Client: How does a nanobody grip a mostly helical surface where charged side chains lie among nonpolar ones? My target is a bacterial ABM domain-containing protein.

Target sequence: MYSRNVSFKLKAKSAAEFTKILEGEVIPLLRRQRGFDDAISFIAPERNEAVTISLWNKKEDAETYNQKTYPEILRALSRVIEGTPKVETFEVGNSTSHQIAASAVGC

Starting nanobody: QVQLQESGGGLVQAGGSLRLSCAASGNLSDLYYIGWYRQAPGKEREFVAAITSSGYTDYADSVKGRFTISRDNAKNTVYLQMNSLKPEDTAVYYCASLAYNYWGQGTQVTVSS

Predicted complex (target, then binder):
């Protein structure tokens, strides 16, 4: 399982609209993507910052999303964000909400 | 407050075509993701098609290649062109904006064999 962690700088006083665009456009698009598992957003309105984490069943699915659909997501968010968001990818090591192969770990 | 109103439903023979319209009483461009959903008798409401504020379109697998969603911001309207209709397309069709939980009243589509 793979994660995409995206860090945003928000325009001033845009946190509420950012959240509305996530709920109204971004999340419906994500739910229809191949291999999409789950997403969570974190908002720091006092710092005009947000982080989104999306979880994907396979690395290939996350890469296809990045190439084909993520540009549409950026377009939808363009009026509430500043600059280019930072994207980082990770393998999921441990999760309390998902059964990861690490549940067979010999700790 | 935005109201959505569907029109263009009716009875059509299999293989036929219909165009549904969804008129918005407010500014359509503020509604972001607009979708068509359908519900057949005794079944759950299911996704059909959607169009984003930027014009990106998404379709259920069962309608790809047969249905086309479009929007006309000048007329404040979203359209669903339905071609090659099948009896299994029979349902009440709803236009919706999920961000604001706005739903139309629905329009009946009936496809006879």
């Amino acid at each position: 399982m793979y994660s995409r962690n995206v860090s945003f700088k928000l325009k001033a006083k845009s946190a509420a609209e950012f959240t509305k665009i996530l709920e109204g456009e971004v999340i419906p698009l994500l739910r229809r993507q191949r291999g999409f598992d789950d997403a969570i957003s974190f908002i720091a309105p006092e710092r005009n910052e947000a982080v989104t984490i999306s979880l994907w069943n396979k690395k290939e699915d996350a890469e296809t999303y990045n190439q084909k659909t993520y540009p549409e997501i950026l377009r939808a968010l363009s009026r509430v964000i500043e600059g280019t968001p930072k994207v980082e990818t990770f393998e999921v090591g441990n999760s309390t909400s998902h059964q990861i192969a690490a549940s067979a770990v010999g700790c | 407050q935005v109201q959505l109103q569907e029109s263009g439903g009716g009875l059509v023979q299999a293989g036929g075509s219909l165009r549904l319209s969804c008129a918005a009483s407010g500014n359509l461009s503020d509604l972001y993701y607009i979708g068509w959903y359908r519900q057949a008798p005794g079944k759950e409401r299911e996704f059909v098609a959607a169009i984003t504020s930027s014009g990106y379109t998404d379709y259920a697998d069962s309608v790809k290649g047969r249905f086309t969603i479009s929007r006309d911001n000048a007329k404040n309207t979203v359209y669903l062109q339905m071609n090659s209709l099948k009896p299994e397309d029979t349902a009440v069709y709803y236009c919706a904006s999920l961000a604001y939980n706005y739903w139309g009243q629905g329009t009946q589509v009936t496809v006879s064999s």

Consultant: It has to cover nonpolar groups without stranding the charges beside them. Every structure here is a computed model, and every binding outcome is a prediction from such models, not a measurement. Numbering runs sequentially along each chain, without an antibody scheme. The starting nanobody is our first working design.

Client: The first step is D58Y, in the binder's CDR2. What does it do?

Consultant: The starting design has no reliable placement on the target, so D58 has no assignable partner. The change is predicted to be deleterious. The tyrosine variant is also unplaced, which leaves the cause open.

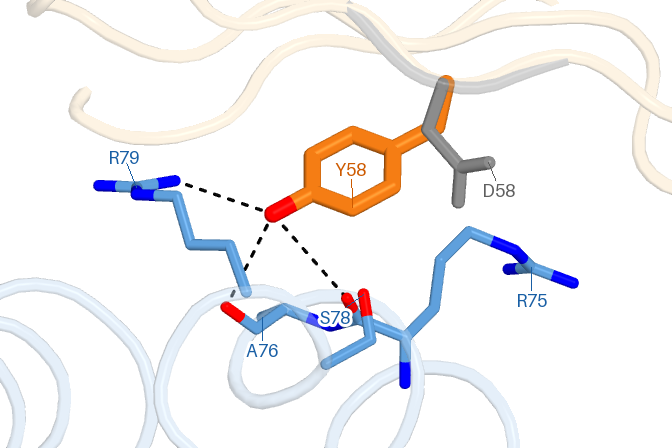
D58Y near target R75, A76, S78 and R79, with the old binder overlaid on the new pose and the old side chain gray, the new one orange and target residues blue. In every panel, a dashed line is a polar contact in that particular model; the description keeps to bonds found in a majority of the models.

Client: What about Y32W in CDR1 together with D58Q?

Consultant: Neither original residue has dependable contacts. Predicted affinity decreases. With the pose still uncertain, I cannot blame either the larger ring or the lost charge.

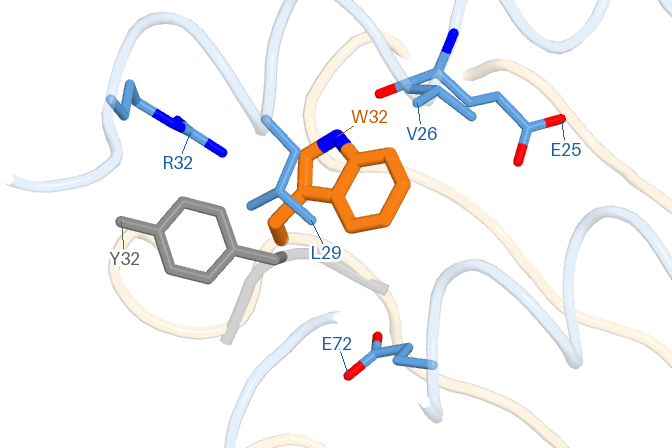
Y32W near target E25, V26, L29, R32 and E72, with the old binder overlaid on the new pose.

Client: And Y56H with Y59L, both in CDR2?

Consultant: These tyrosines have no established partners either. Replacing them is predicted to weaken binding, and no trustworthy interface emerges to explain why.

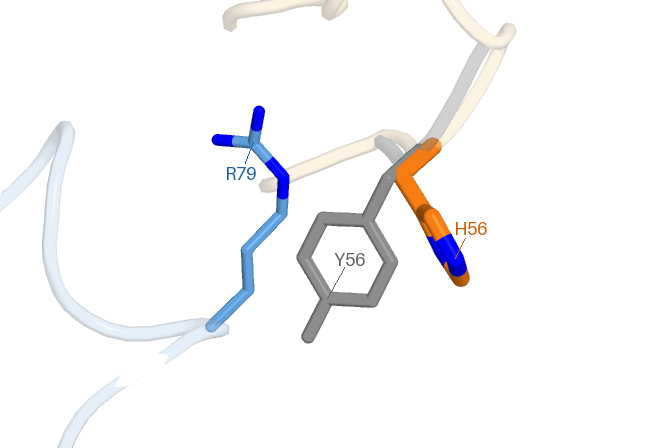
Y56H near target R79, with the old binder overlaid on the new pose.

Client: Suppose CDR2 takes S54A and Y56M.

Consultant: What the serine and tyrosine touch is unresolved. This variant is expected to be a weaker binder. It gives up two hydroxyls and a ring, but without a settled pose I cannot say which matters.

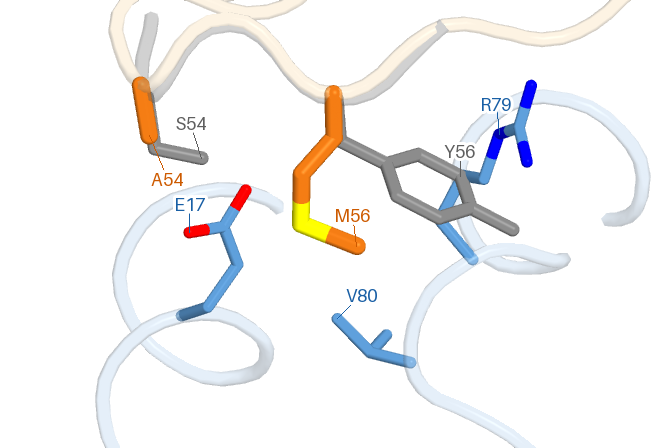
S54A and Y56M near target E17, R79 and V80, with the old binder overlaid on the new pose.

Client: How does Y56F fare alone?

Consultant: Starting from the same unplaced tyrosine, the change is predicted to be neutral, so the working design stays. The ring survives and the hydroxyl goes, but two uncertain poses say little about that hydroxyl's value in a defined interface.

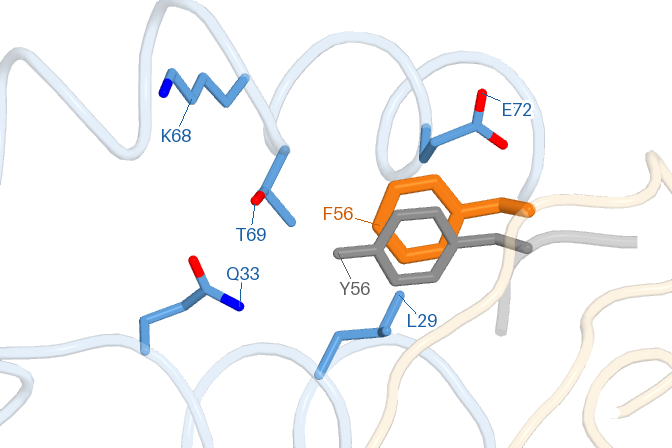
Y56F near target L29, Q33, K68, T69 and E72.

Client: Next comes Y33F in CDR1 with A99H in CDR3.

Consultant: I cannot assign contacts to Y33 or A99. The pair is predicted to be deleterious, and its placement remains too doubtful for a structural explanation.

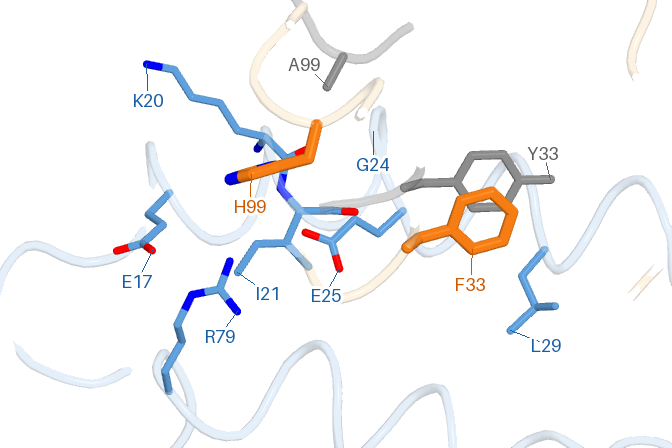
Y33F and A99H near target E17, K20, I21, G24, E25, L29 and R79.

Client: What if Y32K puts a positive charge in CDR1?

Consultant: The tyrosine's partners are still undefined. Predicted affinity decreases. Although the target offers glutamates, no credible pose shows the lysine pairing with one.

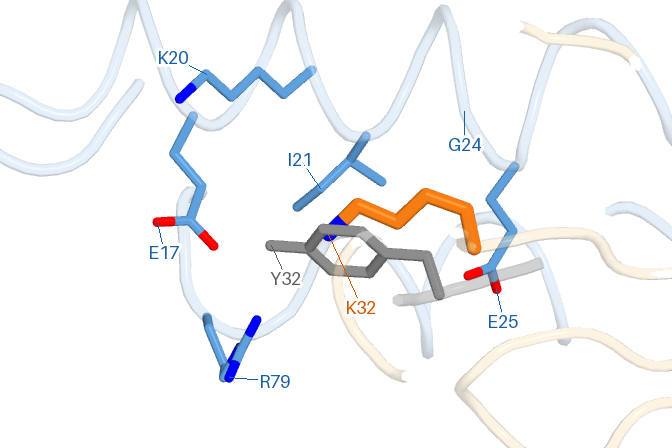
Y32K near target E17, K20, I21, G24, E25 and R79.

Client: And L98I, in CDR3?

Consultant: L98 likewise has no identifiable partner. The change is predicted to strengthen binding greatly, and this variant becomes the working design. A credible pose appears, with I98 resting against target P28. Isoleucine branches closer to the backbone than leucine, which may fit the proline ring better or steady the loop.

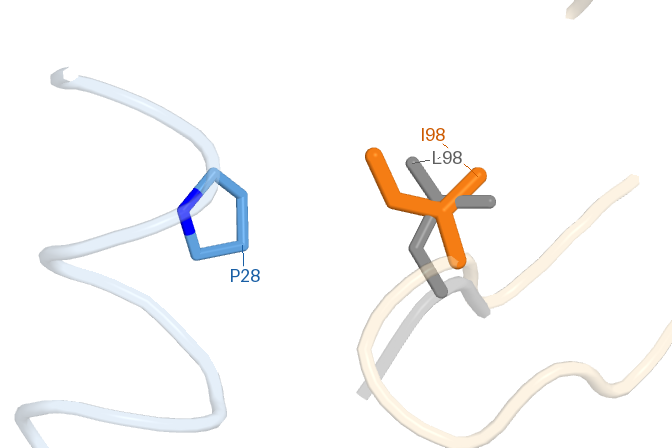
L98I beside target P28, with the old binder overlaid on the new pose.

Client: On that background, what do Y32F and I34M do in CDR1?

Consultant: Binder Y32 lies against target G24 and E25, while I34 makes no lasting target contact. Predicted affinity increases sharply, and both changes join L98I in the working design. F32 keeps those contacts and adds target K20 and I21, and the backbone of binder Y33 gains a hydrogen bond to target E25. M34 makes no consistent contact. Losing the hydroxyl may let the ring settle onto nonpolar atoms, but methionine could shape the loop from within, so the credit belongs to the pair.

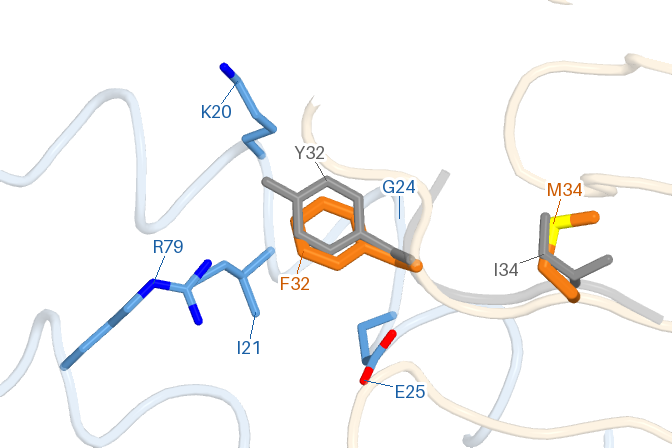
Y32F and I34M, with target K20, I21, G24, E25 and R79.

Client: What happens with S53H in CDR2?

Consultant: S53 hydrogen-bonds to target E25 through both its backbone and its side chain. The change is predicted to be strongly deleterious. H53 keeps only the backbone bond. Binder D58 gains packing against target R32, but the backbone bonds from binder Y33 to target E25 and from binder Y59 to target R32 disappear. The bulky ring probably cannot reproduce serine's short reach to the carboxylate.

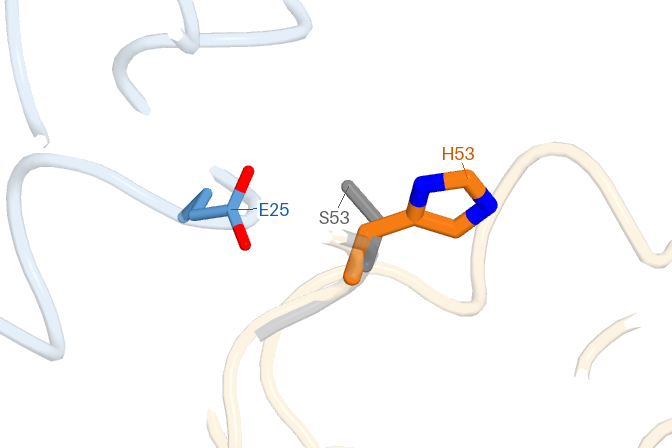
S53H beside target E25.

Client: How about Y100I in CDR3?

Consultant: Y100 lies across target E23 and G24. The isoleucine variant is expected to be a much weaker binder, and it has no dependable pose. Glycine leaves a flat patch on a helix, which a ring plausibly covers better than a short, branched chain.

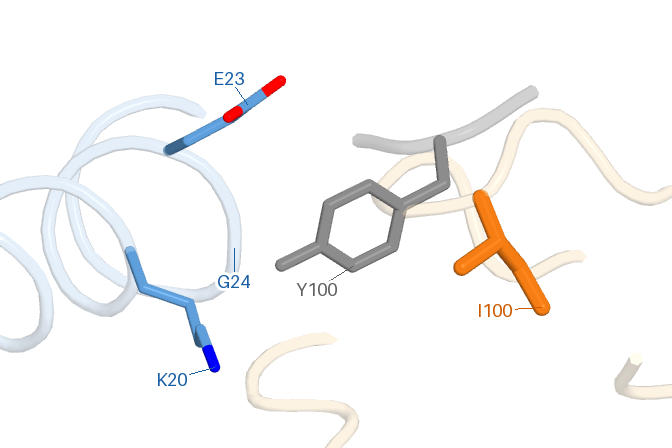
Y100I near target K20, E23 and G24, with the variant overlaid on the earlier pose.

Client: Take T52I in CDR2 with A99N in CDR3.

Consultant: T52 touches target E25 and L29, and A99 sits against target G24. Predicted affinity decreases steeply. I52 keeps threonine's partners, while N99 contacts target E23 and P28 and hydrogen-bonds to the E23 backbone. However, binder Y33 loses its backbone bond to target E25, and binder Y100 loses its contact with target E23. Either larger residue might displace its neighbors, so a new hydrogen bond need not be a net gain.

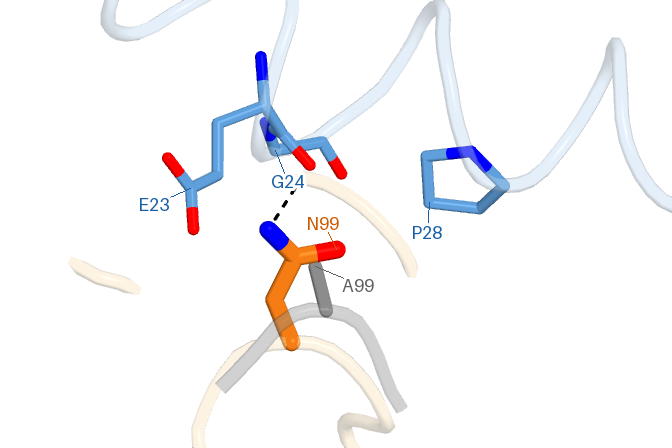
A99N beside target E23, G24 and P28.

Client: What do you expect from Y56K with Y100H?

Consultant: Y56 rests on target L29 and E72 and hydrogen-bonds to target T69, while Y100 covers target E23 and G24. The pair is predicted to weaken binding severely, and the placement becomes uncertain. Lysine might in principle pair with E72, but both broad tyrosine rings are gone, and their separate costs are unknown.

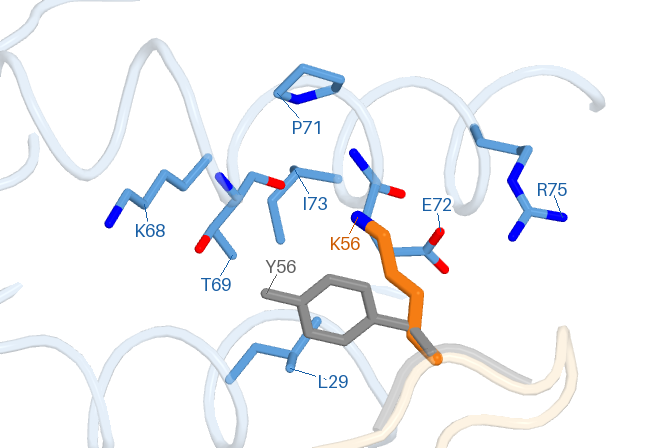
Y56K near target L29, K68, T69, E72 and R75, with the variant overlaid on the earlier pose.

Client: And Y100W with N101P, both in CDR3?

Consultant: Y100 again starts on target E23 and G24, and N101 has no persistent partner. This is expected to be a far weaker binder. W100 keeps both contacts and P101 adds none, while binder Y33 loses its backbone bond to target E25. The larger ring or proline's constrained backbone could shift the fit, so keeping an aromatic residue is no guarantee.

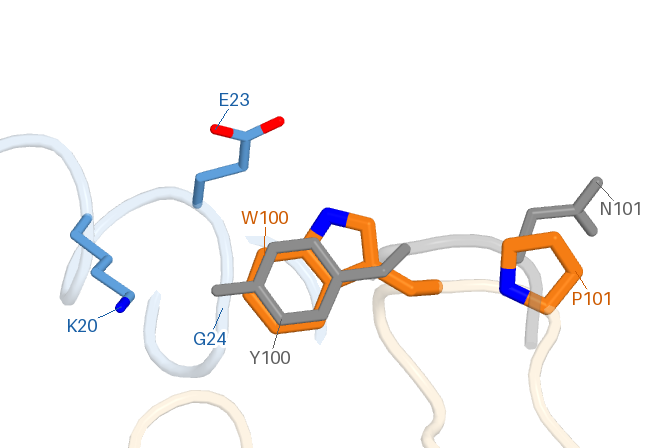
Y100W and N101P, with target K20, E23 and G24.

Client: What about F32Y combined with T52S?

Consultant: Binder F32 spans target K20, I21, G24 and E25, and T52 meets target E25 and L29. The combination is predicted to be highly deleterious, leaving no reliable pose. The restored hydroxyl may hinder ring packing, and serine lacks a methyl group that could meet L29. Either could contribute.

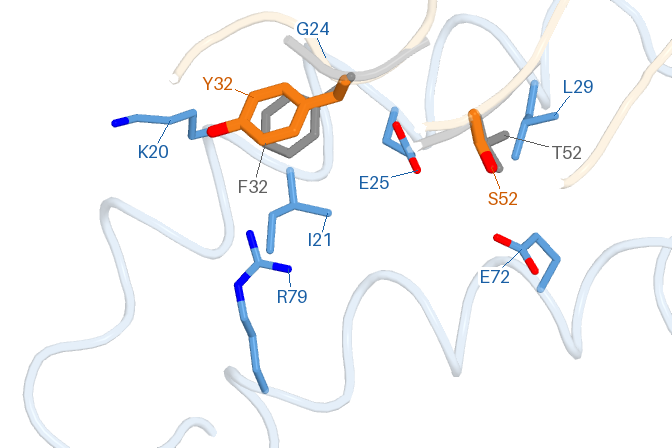
F32Y and T52S near target K20, I21, G24, E25 and L29, with the variant overlaid on the earlier pose.

Client: Suppose we make T52N and S54T in CDR2.

Consultant: T52 sits on target E25 and L29, while S54 hydrogen-bonds to target E72 and R75. Predicted affinity decreases greatly, and the pose is no longer credible. Asparagine may be too polar beside the leucine, or threonine's extra methyl may crowd the bonds at position 54.

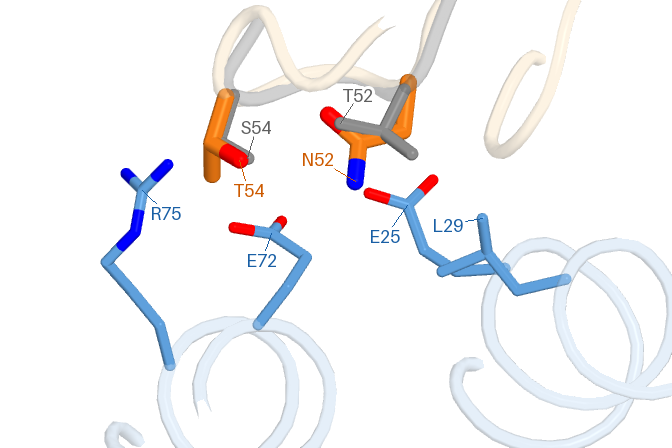
T52N and S54T near target E25, L29, E72 and R75, with the variant overlaid on the earlier pose.

Client: What does S53V do by itself?

Consultant: It replaces the serine that bonds to target E25 through both backbone and hydroxyl. The change is predicted to weaken binding drastically, and no convincing placement remains. Valine cannot donate a side-chain hydrogen bond. Together with the histidine result, this suggests the position needs a donor that is also small.

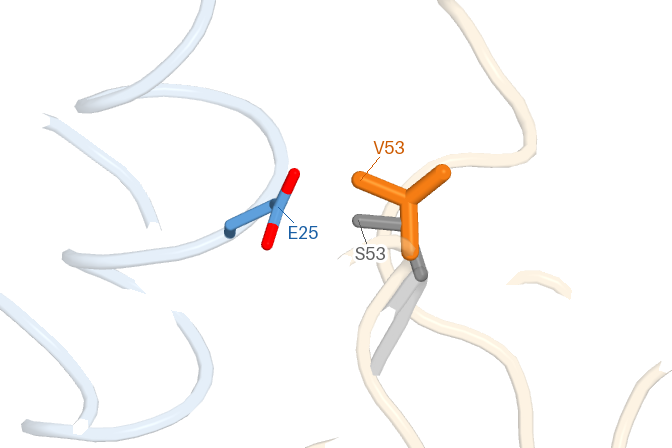
S53V beside target E25, with the variant overlaid on the earlier pose.

Client: And Y56E with Y59F?

Consultant: Y56 contacts target L29 and E72 and bonds to target T69, while Y59 bonds to target R32 through its backbone. The pair is predicted to be strongly deleterious, with an unresolved pose. Phenylalanine could in principle keep a backbone bond, so I suspect the glutamate, which removes a ring and brings negative charge near target E72. This step does not isolate it, though.

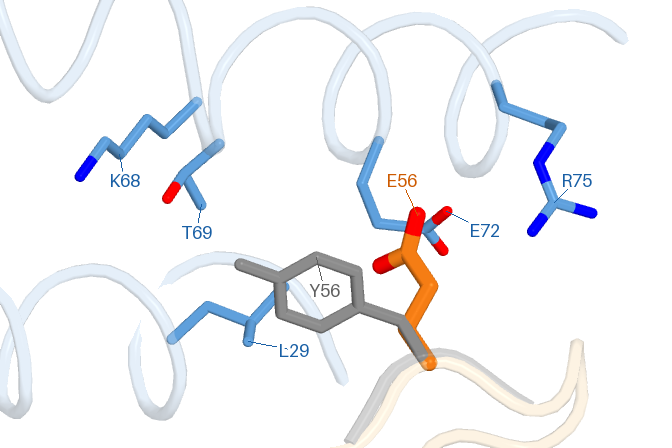
Y56E near target L29, K68, T69, E72 and R75, with the variant overlaid on the earlier pose.

Client: Which design comes out best overall?

Consultant: The one carrying Y32F, I34M and L98I. It is expected to be a much stronger binder than the start, although its modeled interface is only moderately certain.

Final sequence: QVQLQESGGGLVQAGGSLRLSCAASGNLSDLFYMGWYRQAPGKEREFVAAITSSGYTDYADSVKGRFTISRDNAKNTVYLQMNSLKPEDTAVYYCASIAYNYWGQGTQVTVSS

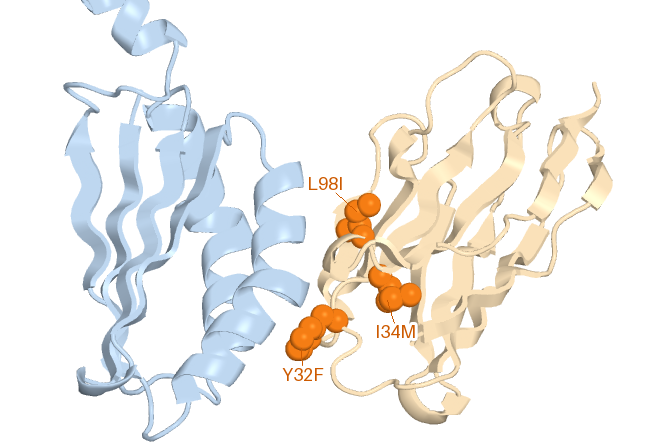
The whole final complex, with the target pale blue, the binder pale orange and the side chains that differ from the start as orange spheres.

Client: So what does this target want from a binder?

Consultant: The predictions favor close packing along the target stretch from K20 to L29. Binder F32 covers target K20, I21, G24 and E25, binder Y33 and I98 meet target P28, and binder A99 and Y100 lie over target G24. That suggests rings at binder positions 32, 33 and 100, isoleucine at 98 and something small at 99. M34 stays as part of its pair.

They also favor compact polar partners for the charges. Target E25 takes hydrogen bonds from the backbones of binder Y33 and S53 and from the S53 hydroxyl, with binder T52 packed alongside. Binder S54 bonds to target E72 and R75, and binder Y56 supplies a ring for target L29 and a hydrogen bond to target T69. Binder D30 forms a salt bridge with target K20, and binder D58 forms one with target R32, which also meets the binder's framework F47 and Y59 backbone. D30 and F47 are never varied, so their importance is untested.

The clearest things to avoid are a bulky or nonpolar residue at binder position 53 and isoleucine at 100. Paired changes also argue, less directly, against charge at 56, enlarging 54 or 99, and replacing T52. Above all, the predictions favor keeping the hydrogen bonds around target E25 intact.